Mutating a minibinder against a polymerase beta nucleotidyltransferase domain

The surface this binder covers is a helix, hydrophobic at one end and acidic at the other, together with a neighbouring strand and loops. It belongs to a polymerase beta nucleotidyltransferase domain-containing protein from Pseudomonadota. All structures and binding effects here are a prediction model's presumably reasonable guesses, not measurements.

Target: MIGLEAAAAQRIKADAPFGLSARAFALLCGVFSNYPAVDRAIVYGSRAKGNYRNGSDIDIALEGCSLTFDDLLRIETALDDLMLPWSIDLSLLSCIDNPALLDHIARVGKPLWVREEKDAGKSHL

Starting binder, 85 residues: MTAEQFRILKLAAQAMKAEARKIWENNPGFRKDGRYKIRLLRFDTKTNTLYGRMVTENGRRFADMRVTVTGDEPSVEAKLYSVNQ

In silico complex, binder last:
Amino acid sequence: MIGLEAAAAQRIKADAPFGLSARAFALLCGVFSNYPAVDRAIVYGSRAKGNYRNGSDIDIALEGCSLTFDDLLRIETALDDLMLPWSIDLSLLSCIDNPALLDHIARVGKPLWVREEKDAGKSHL
Amino acid sequence: MTAEQFRILKLAAQAMKAEARKIWENNPGFRKDGRYKIRLLRFDTKTNTLYGRMVTENGRRFADMRVTVTGDEPSVEAKLYSVNQ
Repeated sequence: MIGLEAAAAQRIKADAPFGLSARAFALLCGVFSNYPAVDRAIVYGSRAKGNYRNGSDIDIALEGCSLTFDDLLRIETALDDLMLPWSIDLSLLSCIDNPALLDHIARVGKPLWVREEKDAGKSHL
Repeated sequence: MTAEQFRILKLAAQAMKAEARKIWENNPGFRKDGRYKIRLLRFDTKTNTLYGRMVTENGRRFADMRVTVTGDEPSVEAKLYSVNQ
């Protein structure tokens, strides 16, 4: 039986990833994959619940204990550089202190991108 | 980083984006190069200042920007470069 990575990939495809085209989804994942300090990118809000409107923002919470301000600035720049038709609202999960928002993310959050195991060839020493 | 530092960064980034749009709309000489992008360069936690740069789609620099947040109020400063004609 294929492990979690294959199941996660199939689930993401089958869910018409958050109302994003396959191209937009791949572009977002590409950005996060370039930053080793990012462990997970979690979509929340209307895109995670499925009740978004056309043009709704994409709310994303990042997980990564090693994330720095420099990482965040470069990620924001890379996301802006994609020229996508939607605004991306990027939060750092460890910096969220609003209990209602944390509860919402815990209840409805869905991974858009998850860093694979260390032997996947993207590890910096 | 702290939740407060991250909140300030988001306020500053939002203000920088809003001002960049105004600069772009008010300076048609720069718009001949298509669209613009914003590059975020540095965030100084001692002064709560975000530094960024507007560039054209082909990479020509046309504005340096900084946003300083005092309290919850962002203050944006921009320096435009000359268009070589």

The binder's first helix lays Phe6 against target Leu72, Ser91, Leu92 and Cys95, and Leu9 against target Phe69 and Leu73. Its first strand follows the target helix from Asp81 to Phe69. Throughout, any residue cited with a number above 60 is the target's, and the rest are the binder's. Each mutant is made from, and compared with, the best design so far: the incumbent.

1. Introducing p.Phe6Gln, p.Ala13Ile and p.Lys37Arg greatly raises predicted affinity, and all three carry forward. Gln6 trades Leu72 for Phe69 and adds hydrogen bonds to the target backbone at Leu92 and Cys95, which a phenyl ring cannot make. Ile13 grazes Leu73 and Glu76, while Arg37 retains the salt bridge to Asp81. The hydrogen bonds are an attractive explanation, though no mutation is tested alone.

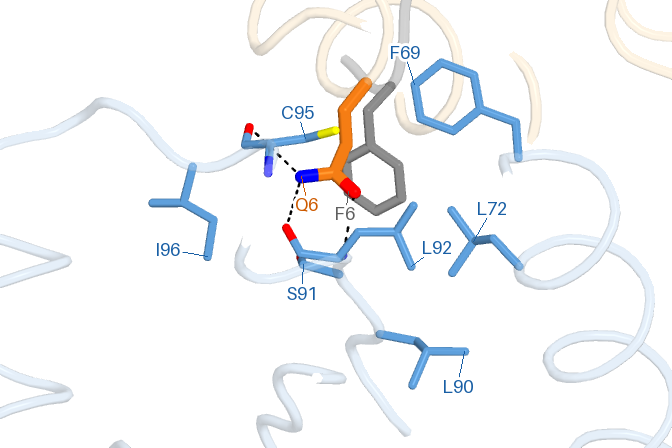
The p.Phe6Gln site, with the old side chain gray, the new one orange, and target residues including Phe69, Leu92 and Cys95 blue. Dashes in these pictures mark polar contacts in a single prediction; a bond that most other predictions lack is treated as absent in the text.

2. The model says p.Arg37Lys, p.Ile38Val and p.Leu50Lys severely weaken the interface, leaving no reliable placement for the binder. Leu50, on the second strand, rests against target Leu73 in the incumbent. Since the starting design accommodates Lys37, a charge at this hydrophobic contact is the likelier cause.

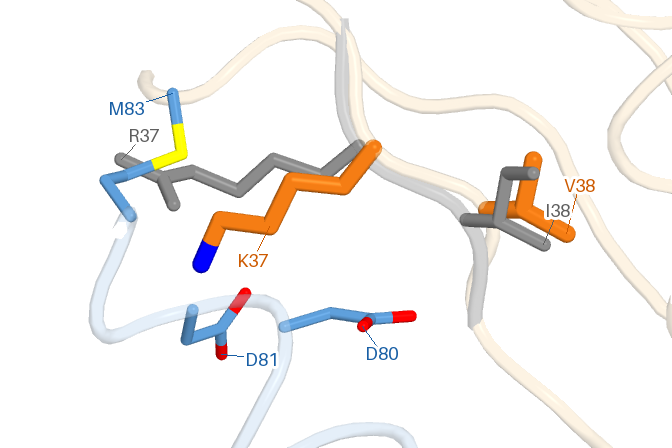
The p.Arg37Lys and p.Ile38Val sites, overlaid on the earlier pose, with target Asp80, Asp81 and Met83.

3. If the binder carries p.Ala3Met, p.Ile13Tyr and p.Arg37Lys, it is expected to bind far less strongly. Its docking becomes uncertain, so only the old contacts can guide us: Ala3 meets target Asp97, and Ile13 sits just at the target helix. Bulkier side chains may not fit there.

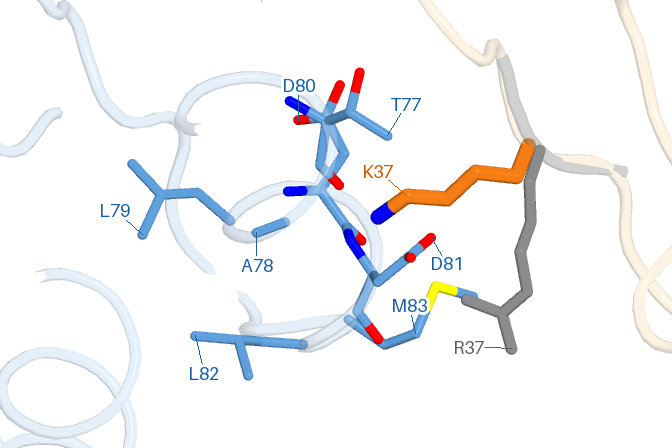
The p.Arg37Lys site, overlaid on the earlier pose, near target Asp80, Asp81 and Met83.

4. Introducing p.Ala3Lys, p.Gln6Arg and p.Ile13Lys sharply lowers predicted affinity, and no convincing complex emerges. Target Asp97 and Glu76 might seem to invite positive charges on the first helix. However, Gln6 occupies a largely hydrophobic site, where a long, charged arginine probably fits poorly.

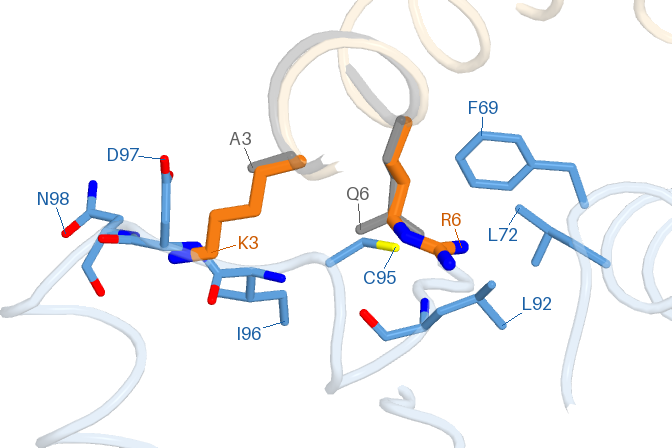
The p.Gln6Arg and p.Ala3Lys sites, overlaid on the earlier pose, near target Phe69, Cys95 and Asp97.

5. The model says p.Met1Pro, p.Ala3Pro and p.Gly29Ser strengthen the interface, and this mutant becomes the incumbent. Pro1 keeps methionine's contacts with target Phe69 and Cys95 but gives up Thr68 and Leu92. Pro3 reaches Cys95 as well as Asp97, while position 29 still makes no consistent contact. The prolines may stiffen the start of the helix, although a contribution from Ser29 cannot be excluded.

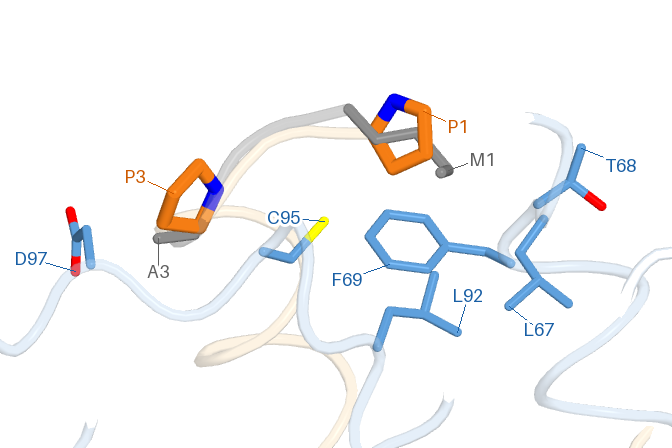
The p.Met1Pro and p.Ala3Pro sites with target Phe69, Cys95 and Asp97.

6. With p.Gln6Leu, p.Lys17His and p.Ile38Asn, the binder is expected to bind much less strongly. Leu6 still touches target Phe69 and Cys95 but cannot supply glutamine's hydrogen bonds. His17 loses the salt bridge to Glu76, and Arg37 leaves Met83. Asn38 preserves the main-chain hydrogen bond to Asp80, so the polar losses on the helix look more important.

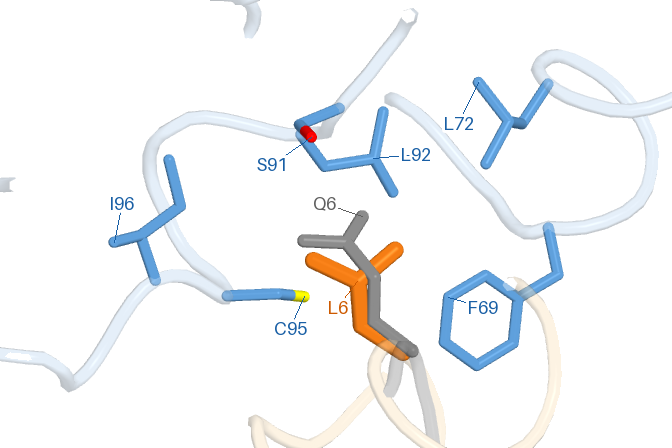
The p.Gln6Leu site among target Phe69, Leu92 and Cys95.

7. Introducing p.Arg37Lys, p.Ile38Val and p.Arg42Tyr lowers predicted affinity. Lys37 keeps target Met83 but loses Asp81, Val38 no longer hydrogen-bonds to Asp80, and Pro1 slips off Cys95. Tyr42, like arginine, only brushes Leu73. The strand's hold on the acidic patch seems looser. Still, a complex forms with Lys37 and Val38, which further implicates Lys50 in mutant 2.

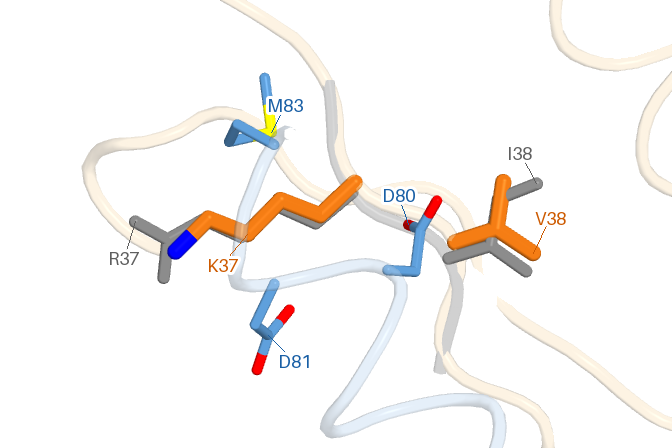
The p.Arg37Lys and p.Ile38Val sites beside target Asp80, Asp81 and Met83.

8. The model says p.Pro3Leu, p.Gln5Val and p.Arg42Val greatly weaken the interface. Leu3 adds target Ile96, Val5 stays on Phe69, and Val42 remains peripheral. Binder Phe43 does lose Phe69, but the contacts hardly explain so large a drop.

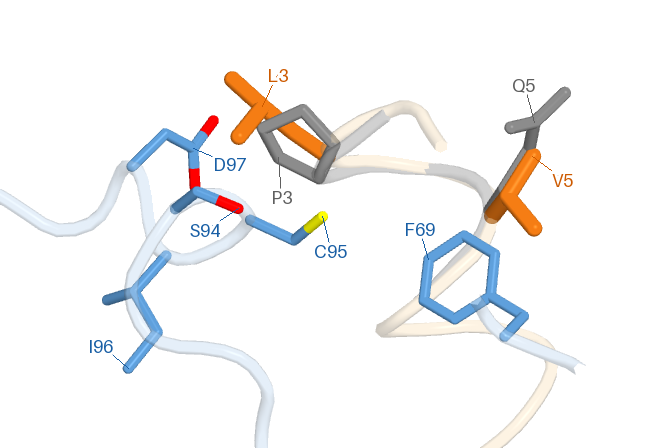
The p.Pro3Leu and p.Gln5Val sites with target Phe69, Cys95, Ile96 and Asp97.

9. If the binder takes p.Pro1Leu, p.Gln6Lys and p.Tyr36Val, it is predicted to bind far less strongly, with no dependable orientation. In the incumbent, Pro1 and Gln6 both contact target Phe69 and Cys95, while Tyr36 skims Met83. A charge at position 6 is again a plausible cause.

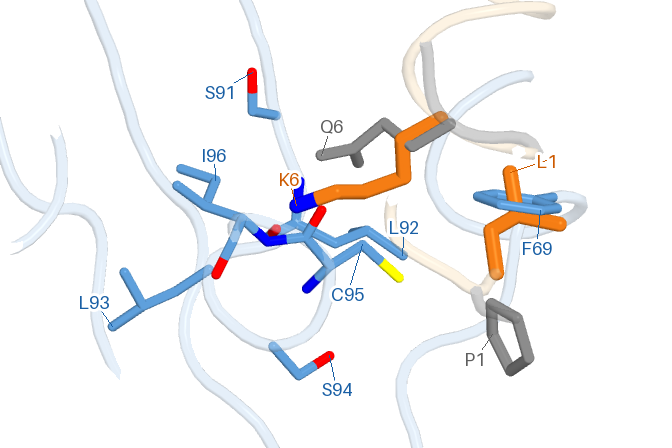
The p.Gln6Lys and p.Pro1Leu sites, overlaid on the earlier pose, near target Phe69, Leu92 and Cys95.

10. Introducing p.Gln6His, p.Arg37Lys and p.Arg42Ser keeps predicted affinity about level, and the incumbent stays. His6 retains glutamine's packing partners and its hydrogen bond to target Leu92, though not the one to Cys95. Lys37 bridges to Asp81, Ser42 stays marginal, and Ile13 settles against Glu76. Histidine apparently mimics the amide well enough, and lysine at 37 need not be harmful.

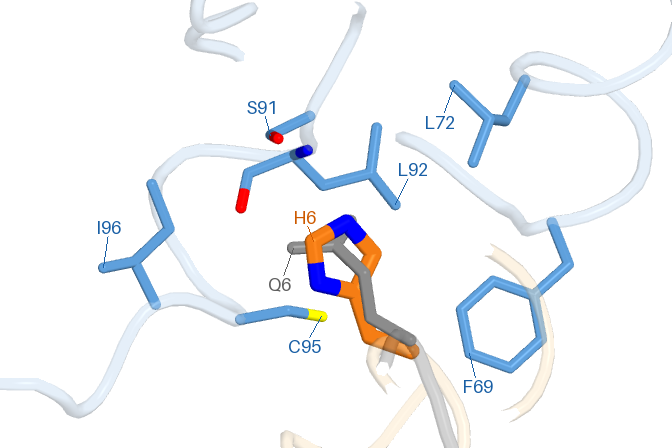
The p.Gln6His site among target Phe69, Ser91, Leu92 and Cys95.

11. The model says p.Gln6Ser, p.Leu41Trp and p.Phe43Lys weaken the interface drastically, and it cannot place the binder with confidence. Serine is polar but may be too short to reach the target backbone. Lys43 also replaces an aromatic partner of target Phe69 with a charge, and Trp41 adds bulk near Leu73, so the blame may be shared.

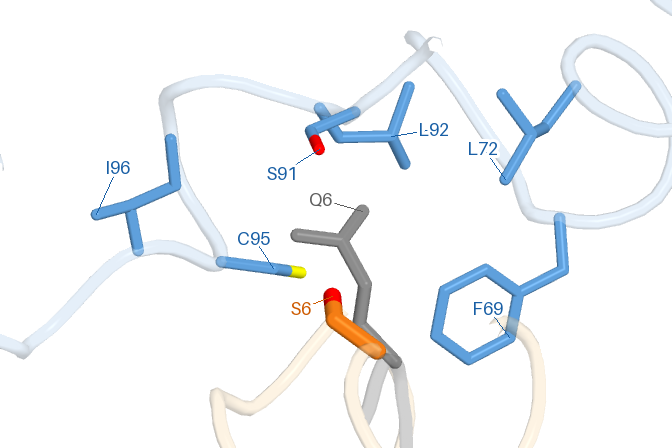
The p.Gln6Ser site, overlaid on the earlier pose, near target Phe69, Leu92 and Cys95.

12. Given p.Gln6Phe, p.Arg37Lys and p.Thr45Val, the binder is expected to bind less strongly. Phe6 recovers target Leu72 but forfeits the hydrogen bonds, and Lys37 touches Asp81 without a salt bridge. Val45 closes on Phe69 and Lys10 hydrogen-bonds to the Leu90 backbone, but these gains apparently fail to compensate.

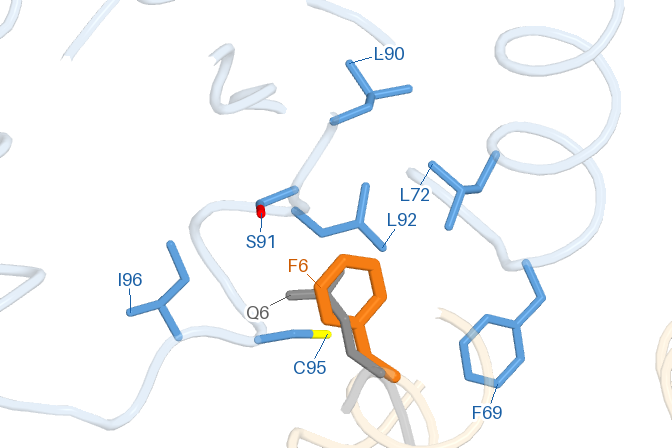
The p.Gln6Phe site with target Phe69, Leu72, Leu92 and Cys95.

13. Introducing p.Pro1Val, p.Pro3Tyr and p.Gln6Ile steeply lowers predicted affinity. Val1 exchanges target Cys95 for Leu92, Tyr3 exchanges Asp97 for Ile96, and Ile6 lies against Leu72, Leu92 and Cys95 without hydrogen bonding. Hydrophobic contact seems a poor substitute for the prolines and the amide together.

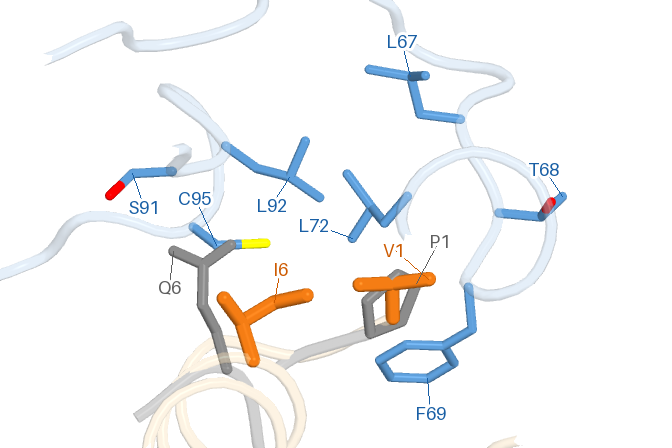
The p.Gln6Ile and p.Pro1Val sites with target Phe69, Leu72, Leu92 and Cys95.

14. The model says p.Gln6Arg, p.Leu40Lys and p.Thr45Pro make the interface far weaker. Arg6 hydrogen-bonds to target Ser94 in place of the Leu92 and Cys95 backbone. Lys40 loses leucine's packing against Leu73 and Glu76 and its main-chain bond to Thr77, Pro45 is disengaged, and Pro1 and Pro3 leave Cys95. Despite new contacts from Leu9, Ile13 and Lys17, the charges appear to disrupt anchors on both helix and strand.

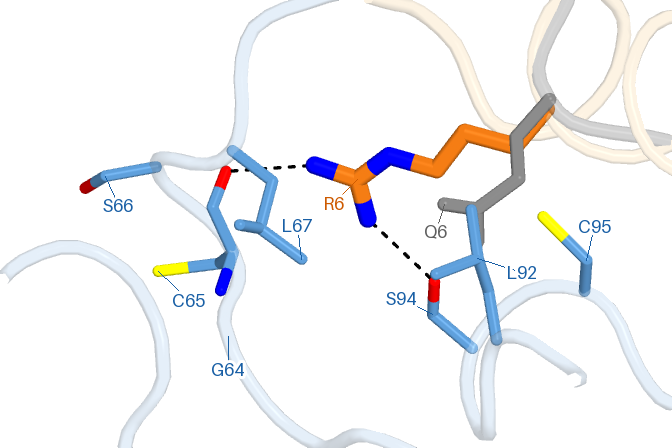
The p.Gln6Arg site, with the old binder overlaid on the new pose, near target Leu92, Ser94 and Cys95.

15. If the binder carries p.Gln6Lys, p.Arg35Leu and p.Tyr36Asn, it is predicted to bind much less strongly, and its position is unresolved. Arg35 and, marginally, Tyr36 meet target Met83 in the incumbent. Replacing them may matter, but the result also matches the earlier mutants with a basic residue at 6.

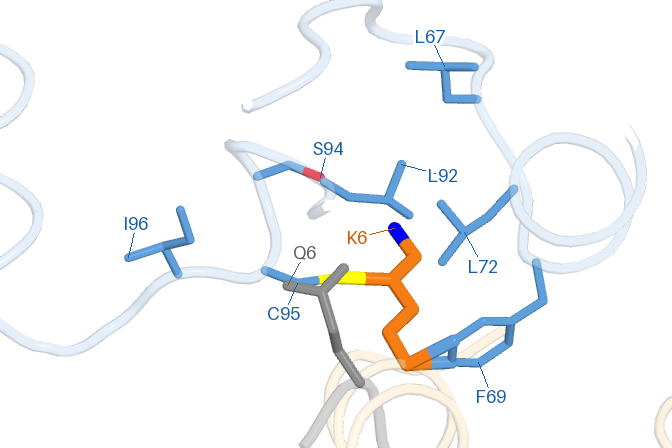
The p.Gln6Lys site with target Phe69, Leu92 and Cys95.

16. Introducing p.Thr2Arg, p.Lys17Tyr and p.Leu40Trp greatly lowers predicted affinity, and the binder shifts. Neither Arg2 nor Tyr17 holds a contact, so the salt bridge to target Glu76 is gone. Trp40 only grazes Leu73 and Leu90, without the bond to Thr77, while Leu9 leaves Leu73 and Arg37 leaves Met83. The indole is probably too large for leucine's place.

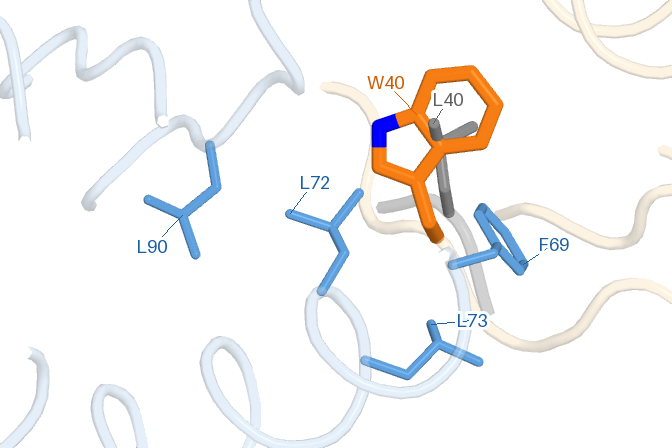
The p.Leu40Trp site, with the old binder overlaid on the new pose, near target Leu73 and Leu90.

17. The model says p.Leu40Met, p.Thr45Ile and p.Leu50Ile weaken the interface. Met40 keeps target Leu73 and the bond to Thr77 but loses Glu76. Ile45 and Ile50 fall out of contact, and Pro1 leaves Cys95. Even conservative replacements thin the packing, suggesting that shape matters around Leu73 as well as hydrophobicity.

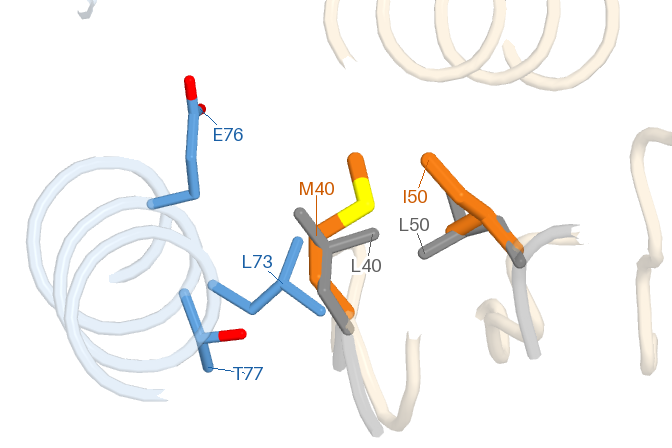
The p.Leu40Met and p.Leu50Ile sites with target Leu73, Glu76 and Thr77.

The best design is mutant 5, which differs from the start by p.Met1Pro, p.Ala3Pro, p.Phe6Gln, p.Ala13Ile, p.Gly29Ser and p.Lys37Arg. Its interface is confidently modelled, and its predicted binding is far better than the starting design's.

Final binder: PTPEQQRILKLAIQAMKAEARKIWENNPSFRKDGRYRIRLLRFDTKTNTLYGRMVTENGRRFADMRVTVTGDEPSVEAKLYSVNQ

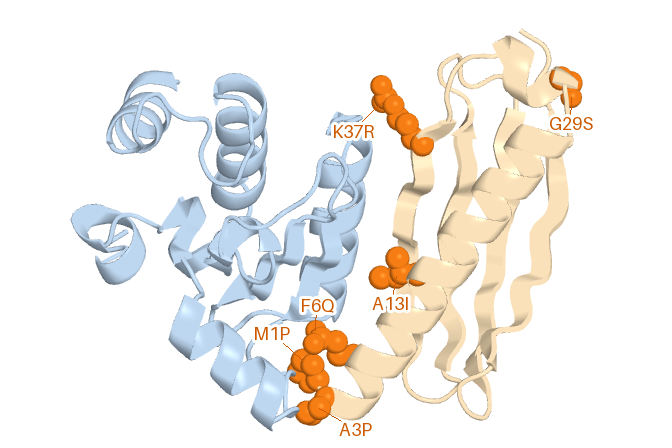
The final complex, with the target pale blue, the binder pale orange, and side chains that differ from the start as orange spheres.

Against this target, the predictions favor a side chain at binder position 6 that both packs and donates hydrogen bonds to the target backbone around Leu92 and Cys95. Glutamine does this, and histidine appears acceptable. Mutants with hydrophobic, strongly basic or very short replacements all fare worse, though each carries other mutations too. Nearby, the prolines at 1 and 3 are worth keeping.

Over target Phe69 and Leu73, the predictions favor closely fitting hydrophobic side chains, namely Leu9, Leu40, Phe43 and Leu50, and argue against charges in this patch or extra bulk at 40. Positive charge is better placed opposite the target's acids, with Lys10 at Asp89, Lys17 at Glu76, and Arg37 and Arg39 at Asp81. The favored design also holds its first strand close enough for the main chain at 38 and 40 to hydrogen-bond to target Asp80 and Thr77.